# Designing a nanobody against an EthD domain-containing protein

The target, an EthD domain-containing protein from Agaricomycetes: MTIRVVALIKKKEGMTHEEFSDYWGKNHSKIFTSLKAVKQNLIKYNQFHVLPKLQDEFASLGMSLAPYDGAAEFWCEKKEDIFALFSDEEYRQNAVPDEQKFLDRAAVDILVGEDQLKFQKA

The starting nanobody, numbered sequentially along the chain: EVQLVESGGGLVQPGGSLRLSCAASGRTEEIMAMAWFRQAPGQEREFVAGITWRRGRTLYADSVRGRFTNSRDNSKNTLYLQMNSLRAEDTAVYYCAASWSVFTLFTRSSGGGYYWGQGTLVTVSS

The predicted pose of the binder on its target:
């Protein structure tokens, strides 16, 4: 069973969304994907970047929006893979300090589940 | 980069109570979870209780559930363990642990992912 873990994240206070999205997408992704524990434990890693102008448009129509700036998405074979990744010393040494530069680490919320693809347009 | 100092250990009679404290200093913003482990002579370090730092969700080993209460004071970066109804088998060195990840807490294992304190001795004896 493939598990998908979604970390719903908020940008660090004082950053614009553009600064957050650029750093996370270009800089942090390279640090994170270079970790041995990522290569050993994850099947797939994806970043969902909020589009603020489009999100604001949805809000102006009266829709209720989730209060996050993005989502980090992790696919793994079993829950122990996630535990091994985020307990790893290389993750602590290299990724945790980098997360402090763009991420409000205390404001992360988690979804854990599995994908059930129901339709895909060809 | 995170330092942990335990206090409150000592000698107590069976049925007695003790309260342990653990003060965190240094880069405390890294802390996402904290836990208590214990180690009796000749035994491996075992999970006792844990707490997620932001939301305050608690976990307990079955052997201490209902007798021990884990809590924290965010303003002082301090973790507490209230130990009631103490038994001889609770005798151990108690270690405070802090993790940069809540996922570490849910392994209930001392095998990695923690900063460690020096420990405080709890002796339960007549």
């Amino acid at each position: 069973m493939t598990i998908r873990v979604v970390a719903l994240i908020k940008k660090k206070e004082g950053m614009t969304h553009e600064e957050f999205s650029d750093y996370w997408g270009k800089n942090h992704s390279k640090i994170f994907t270079s970790l041995k524990a990522v290569k050993q434990n994850l099947i797939k890693y994806n970043q969902f970047h909020v589009l603020p102008k489009l999100q604001d448009e949805f809000a102006s129509l009266g829709m209720s929006l989730a209060p996050y700036d993005g989502a980090a998405e992790f696919w793994c074979e079993k829950k122990e893979d996630i535990f091994a990744l985020f307990s790893d010393e290389e993750y602590r040494q290299n990724a945790v300090p980098d997360e402090q530069k763009f991420l409000d680490r205390a404001a992360v919320d988690i979804l854990v589940g599995e994908d059930q693809l129901k339709f895909q347009k060809a | 980069e995170v330092q942990l100092v335990e206090s409150g250990g000592g000698l107590v009679q069976p049925g007695g109570s003790l309260r342990l404290s653990c003060a965190a200093s240094g880069r405390t913003e890294e802390i996402m979870a904290m836990a208590w482990f214990r180690q009796a002579p000749g035994q491996e370090r075992e999970f006792v209780a844990g707490i997620t730092w932001r939301r305050g969700r608690t976990l307990y080993a079955d052997s201490v559930r209902g007798r021990f209460t884990n809590s924290r004071d965010n303003s002082k970066n301090t973790l507490y363990l209230q130990m009631n109804s103490l038994r001889a088998e609770d005798t151990a060195v108690y270690y405070c642990a802090a993790s940069w990840s809540v996922f570490t807490l849910f392994t209930r294992s001392s095998g990695g992912g923690y900063y460690w304190g020096q420990g405080t001795l709890v002796t339960v004896s007549s």

All structures and binding outcomes here were computed, and none was tested by experiment.

## The end of CDR3

The first candidate carried Y115→R in the binder's CDR3, where the tyrosine had packed against the target's R92 and hydrogen-bonded to it. Predicted binding was unchanged. The arginine formed a salt bridge with the target's E89, and binder residues E1 and E30 paired with R92. However, R115 also brought its positive charge close to R92, which may have cancelled the benefit. The starting design remained the reference.

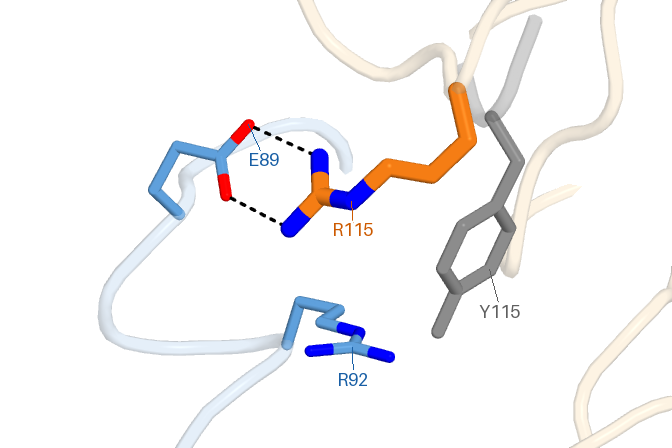
Y115→R beside the target's E89 and R92, with the old side chain in gray, the new one in orange and target residues in blue. Only one of the repeated predictions is pictured each time, with dashes for its possible hydrogen bonds; a bond that most other predictions lack is treated as absent in the text.

## CDR1 and CDR2

E29→D shortened a CDR1 side chain that only grazed the target's Q100 and R105. The candidate came out level in the prediction. The aspartate hydrogen-bonded to Q100 through both backbone and side chain, but such bonds may add little when they merely replace bonds to water. E29 was kept.

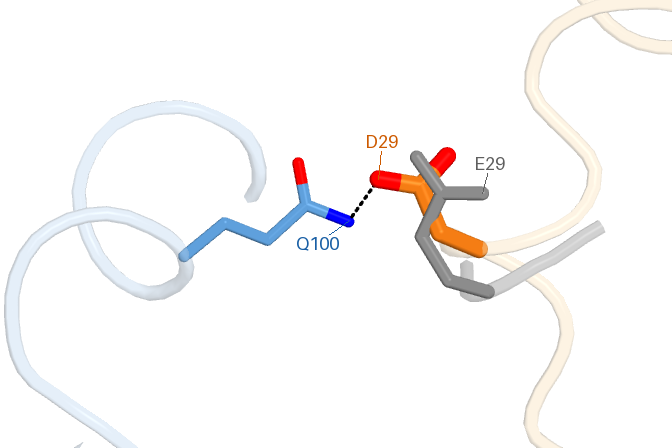
E29→D with the target's Q100.

In CDR2, W53→R replaced a tryptophan that had no stable contact with the target. The result was a predicted gain. R53 packed against the target's A106, while neighboring R54 stopped doing so. Arginine can lay its hydrocarbon stem on a small residue and leave its charge in water, which may have suited this spot better than an idle ring. This candidate became the reference.

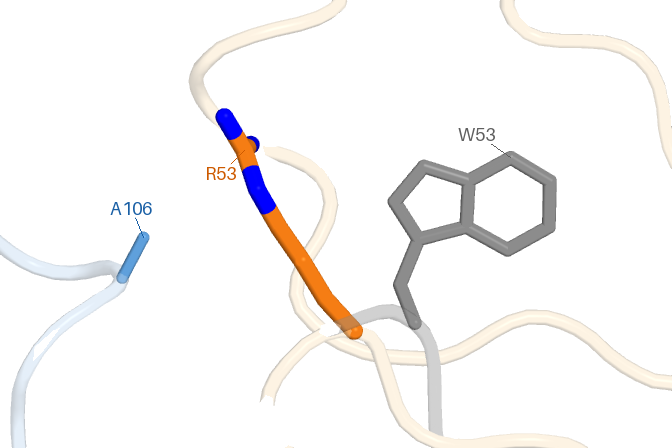
W53→R with the target's A106.

## The aromatic residues of CDR3

The next candidate combined W100→Y and F103→Y. The binder's W100 had rested against the target's S87, Y91, R92 and V96, hydrogen-bonded to the backbone of F86, and used its own backbone to bond to R105. F103 had lain on the target's I82, F83 and F86. The pair came out far behind in the prediction, with no reliable binding pose. A smaller ring at 100 or a hydroxyl in the nonpolar patch at 103 could have been responsible, but their effects could not be separated. Neither mutation was kept.

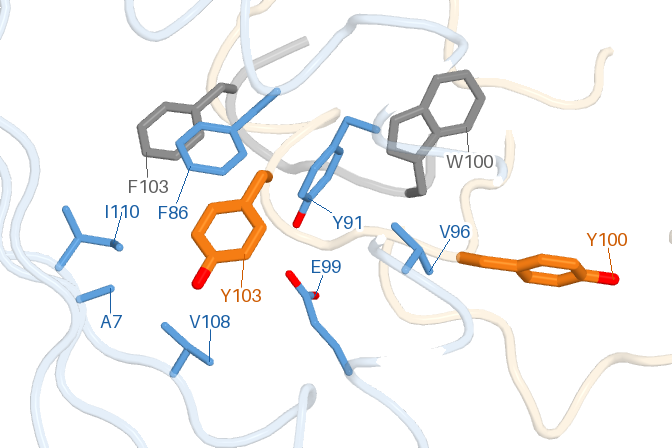
W100→Y and F103→Y among target residues including F86, Y91, V96 and I110.

W100→S on its own removed the ring that had stretched between the target's F86 and V96. This was expected to reduce affinity sharply, and again the binder could not be placed with confidence. Serine was presumably far too small to cover that surface, and W100 stayed.

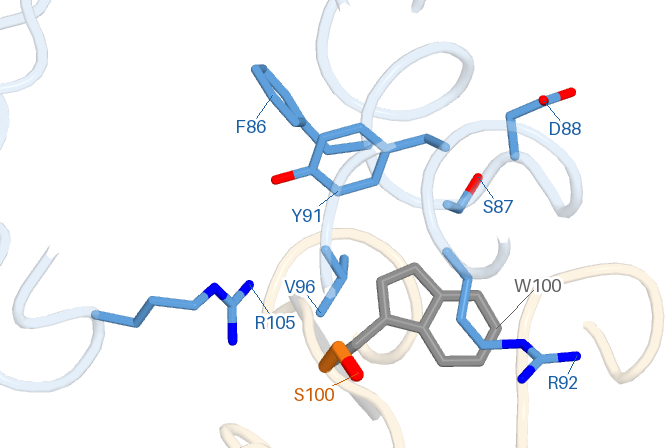
W100→S with target residues including F86, Y91, R92 and V96.

## The CDR2 contact with the target's strand

R54→K altered a binder residue that, in the reference, packed on the target's A107 and formed a salt bridge with D109. The score hardly distinguished the two designs. Lysine preserved both interactions and added a hydrogen bond to the backbone of A107, so either long, positive side chain seemed able to serve. The reference kept R54.

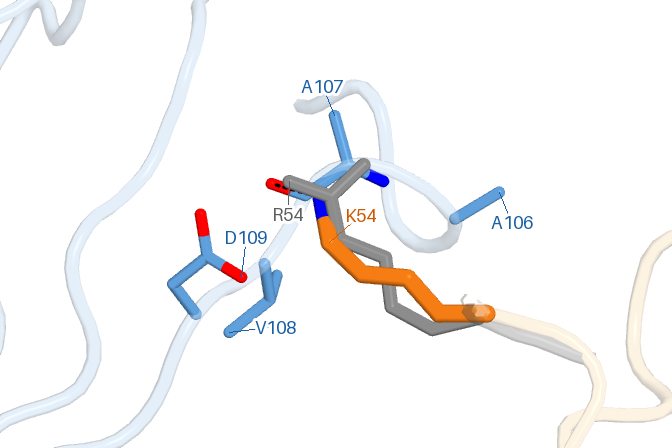
R54→K beside the target's A106, A107, V108 and D109.

## The middle of CDR3

F103→K put a charged side chain where the binder's phenyl ring had met the target's I82, F83 and F86. A large predicted loss followed, and no dependable pose emerged. Lysine would probably have had to shed water against a greasy surface without an acidic partner to compensate. The mutation was dropped.

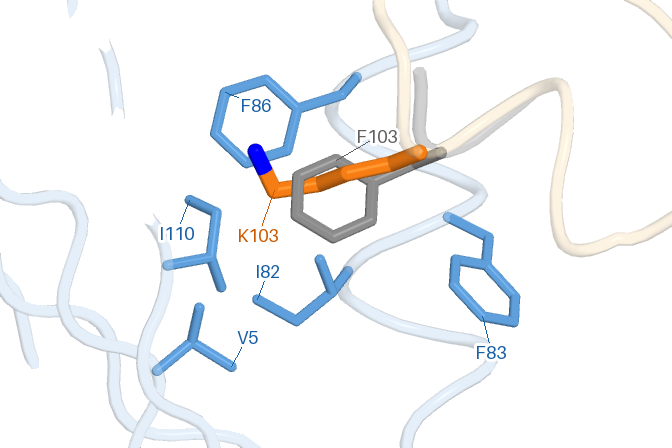
F103→K with the target's V5, I82, F83, F86 and I110.

T104→S removed a methyl group from a binder residue that hydrogen-bonded to the target's S87. The candidate was inferior by the score. Serine still had a hydroxyl, yet it only brushed S87, and a new bond from the binder's R54 to the backbone of A107 did not make up the difference. Threonine's branch may have held the hydroxyl in position, and T104 was retained.

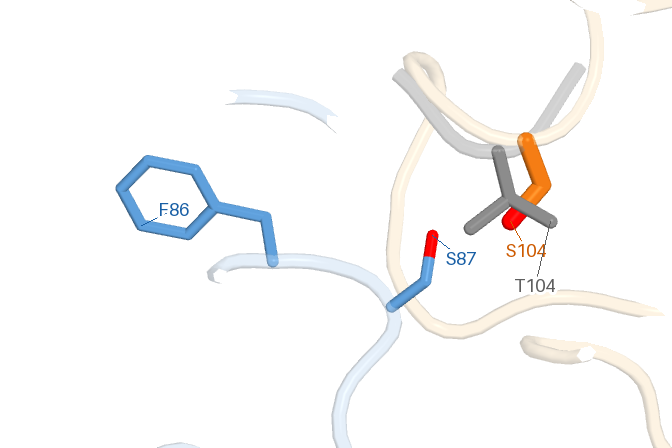
T104→S with the target's F86 and S87.

W100→F exchanged the indole, with its broad packing and its bond to the target's F86 backbone, for a phenyl ring. Predicted binding was greatly reduced. F100 still touched R92 and V96 and kept the backbone bond to R105, and the binder's E30 now packed on the target's Q100. However, the contacts with F86, S87 and Y91 were gone. Aromatic character alone was apparently insufficient, since phenylalanine lacks both tryptophan's reach and its ring NH. The reference stood.

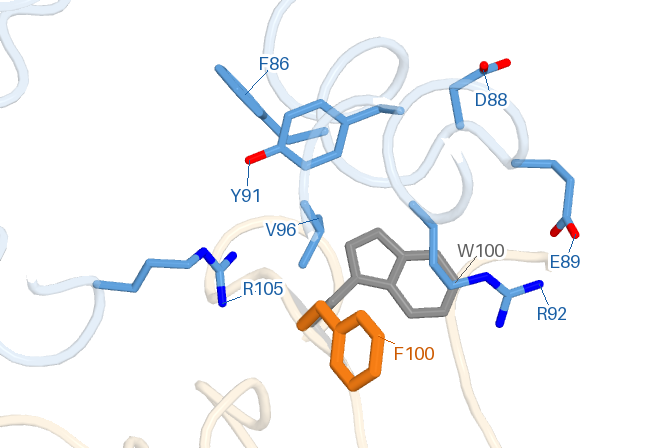
W100→F with target residues including F86, Y91, R92 and V96.

## Around the central contacts

Another candidate paired R54→H with Y115→W. The binder's R54 had packed on the target's A107 and formed a salt bridge with D109, while Y115 had packed on R92 and hydrogen-bonded to it. Together the mutations came out ahead in the prediction.

H54 lay against A106 and A107 and hydrogen-bonded to D109 and the backbone of A106. W115 packed on R92 without the hydrogen bond, and the binder's E29 gained a backbone bond to the target's Q100. A compact histidine may have fitted more closely, and an indole offers arginine a broad face, but neither mutation was tested alone. Both entered the reference.

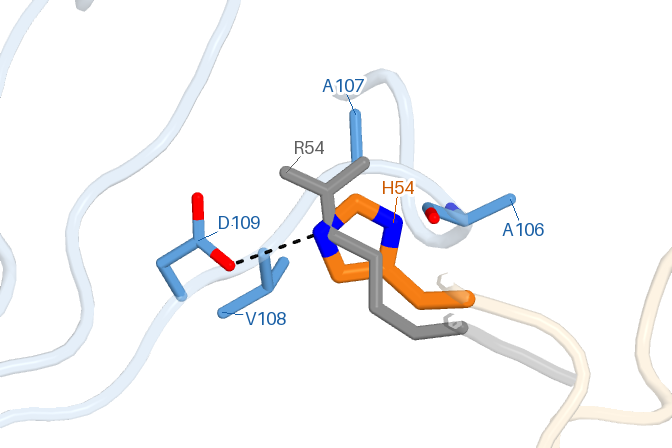
R54→H, one of the two mutations, beside the target's A106, A107, V108 and D109.

In CDR1, E30→Y replaced a glutamate that packed on the target's V96 and Q100 and bonded through its backbone to R105. This was expected to enhance affinity. Tyrosine preserved those contacts and also reached P97. Aromatic rings pack well against proline and valine, so the ring probably suited this largely nonpolar stretch of helix better than a carboxylate. The candidate became the new reference.

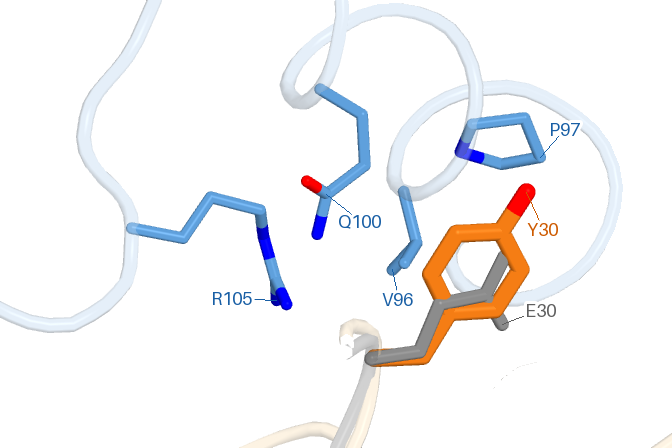
E30→Y with the target's V96, P97, Q100 and R105.

Y30→H then tried a different ring against the same V96, P97 and Q100. The outcome was a predicted loss. Histidine touched the same target residues and kept the backbone bond to R105, so the contacts alone did not explain the result. Its smaller, more polar ring may have buried less nonpolar surface. Y30 stayed.

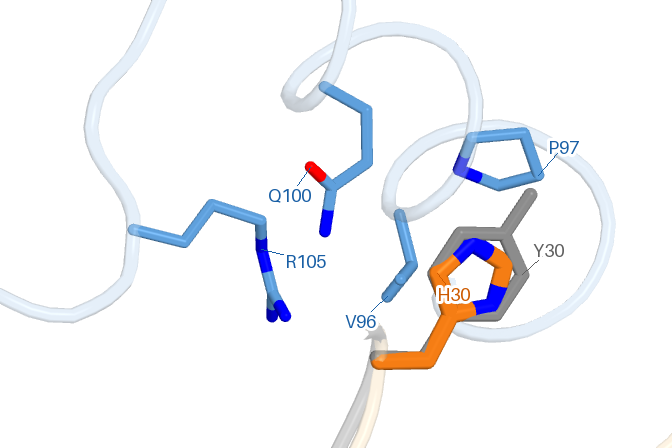
Y30→H with the target's V96, P97, Q100 and R105.

## CDR3 around the target's F86

S101→F enlarged a small binder residue that sat against the target's F86. By the score, the candidate was far inferior. The new ring touched F83 as well as F86, but the binder's F103 lost contact with I82 and F86, and R53 left A106. The added bulk seemed to displace a neighbor that was already well placed, and the mutation was set aside.

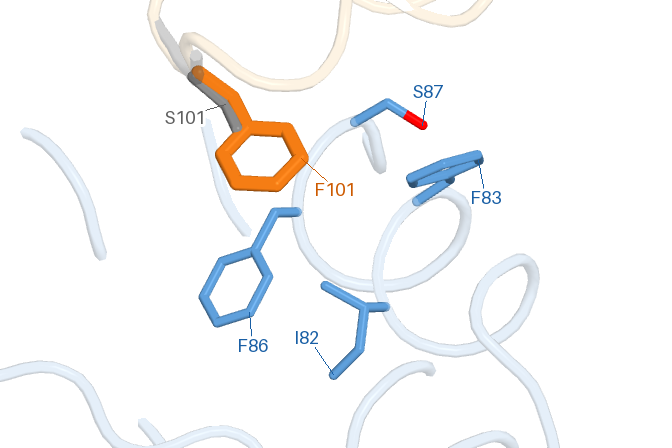
S101→F with the target's I82, F83, F86 and S87.

S101→L offered a branched aliphatic side chain in place of the same serine beside F86. It fell well behind the reference in the prediction. Leucine still packed on F86, but the binder's T104 lost its bond to S87, and T107 came away from F83. Both replacements thus disturbed other CDR3 contacts, suggesting that position 101 had little room. Serine was kept.

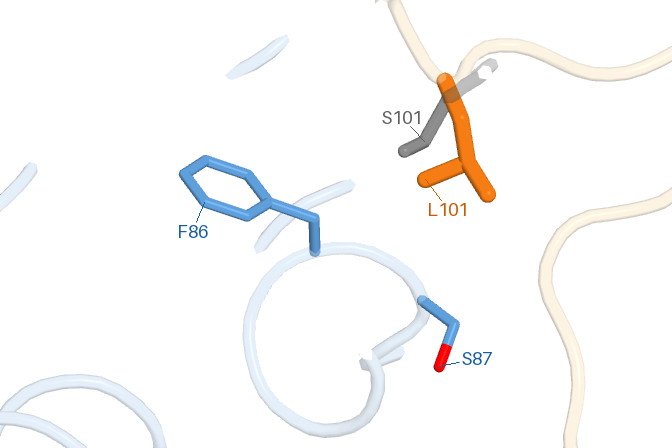
S101→L with the target's F86 and S87.

W100→A cut the binder's tryptophan, which had contacted the target's F86, S87, Y91, R92 and V96, down to a methyl group. Predicted binding was much reduced. Alanine retained only the packing on V96 and the backbone bond to R105. Elsewhere, the binder's E29 lost its bond to the target's Q100, R53 left A106, and H54 left A107. The indole therefore seemed to help seat the other loops too, and it was retained.

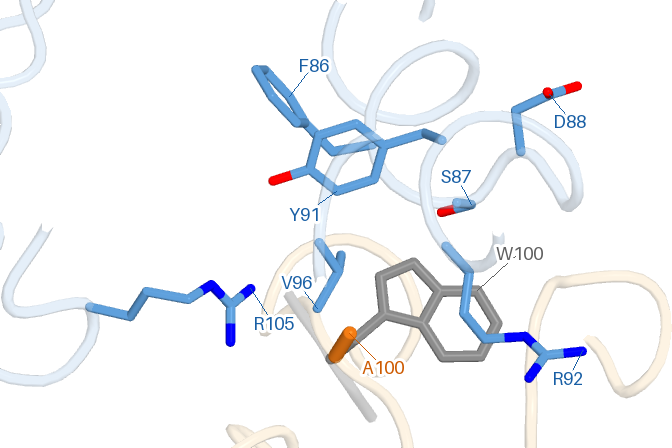
W100→A with target residues including F86, Y91, R92 and V96.

## The interface as a whole

The best design carried E30→Y, W53→R, R54→H and Y115→W. It had a confidently modelled interface and came out far ahead of the start in the prediction.

Its sequence: EVQLVESGGGLVQPGGSLRLSCAASGRTEYIMAMAWFRQAPGQEREFVAGITRHRGRTLYADSVRGRFTNSRDNSKNTLYLQMNSLRAEDTAVYYCAASWSVFTLFTRSSGGGYWWGQGTLVTVSS

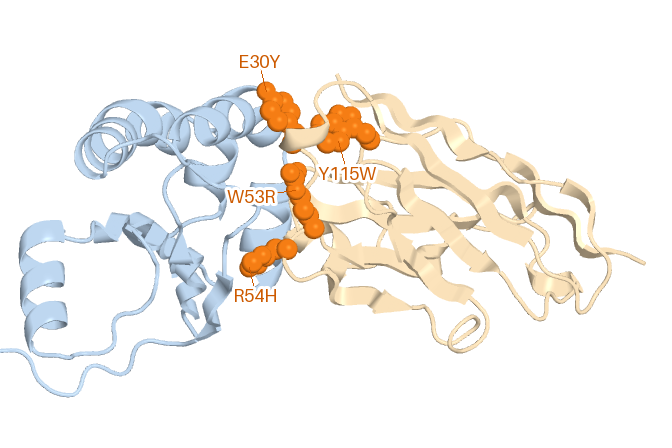
The final complex, with the target in pale blue, the binder in pale orange and side chains that differ from the start as orange spheres.

The predictions favor a binder built around CDR3, with tryptophan at 100 to span the target's F86 to V96 and donate a hydrogen bond to the F86 backbone. They also favor phenylalanine at 103 on the nonpolar patch of I82, F83, F86 and I110, a small residue at 101, and threonine at 104 to bond to S87.

Around that core, they favor tyrosine at 30 over the target's V96 and P97, and arginine at 53 against A106. Histidine at 54, near A106 and D109, and tryptophan at 115, on R92, are supported only as a pair. The binder's M32, R55 and T107 also made contacts but were never varied.

The predictions argue against shrinking W100, placing a positive charge at 103, adding bulk at 101 or trimming T104. Extra hydrogen bonds or salt bridges at 29, 54 and 115 did not in themselves improve predicted binding. The designs that came out ahead added packing around the core while leaving it intact.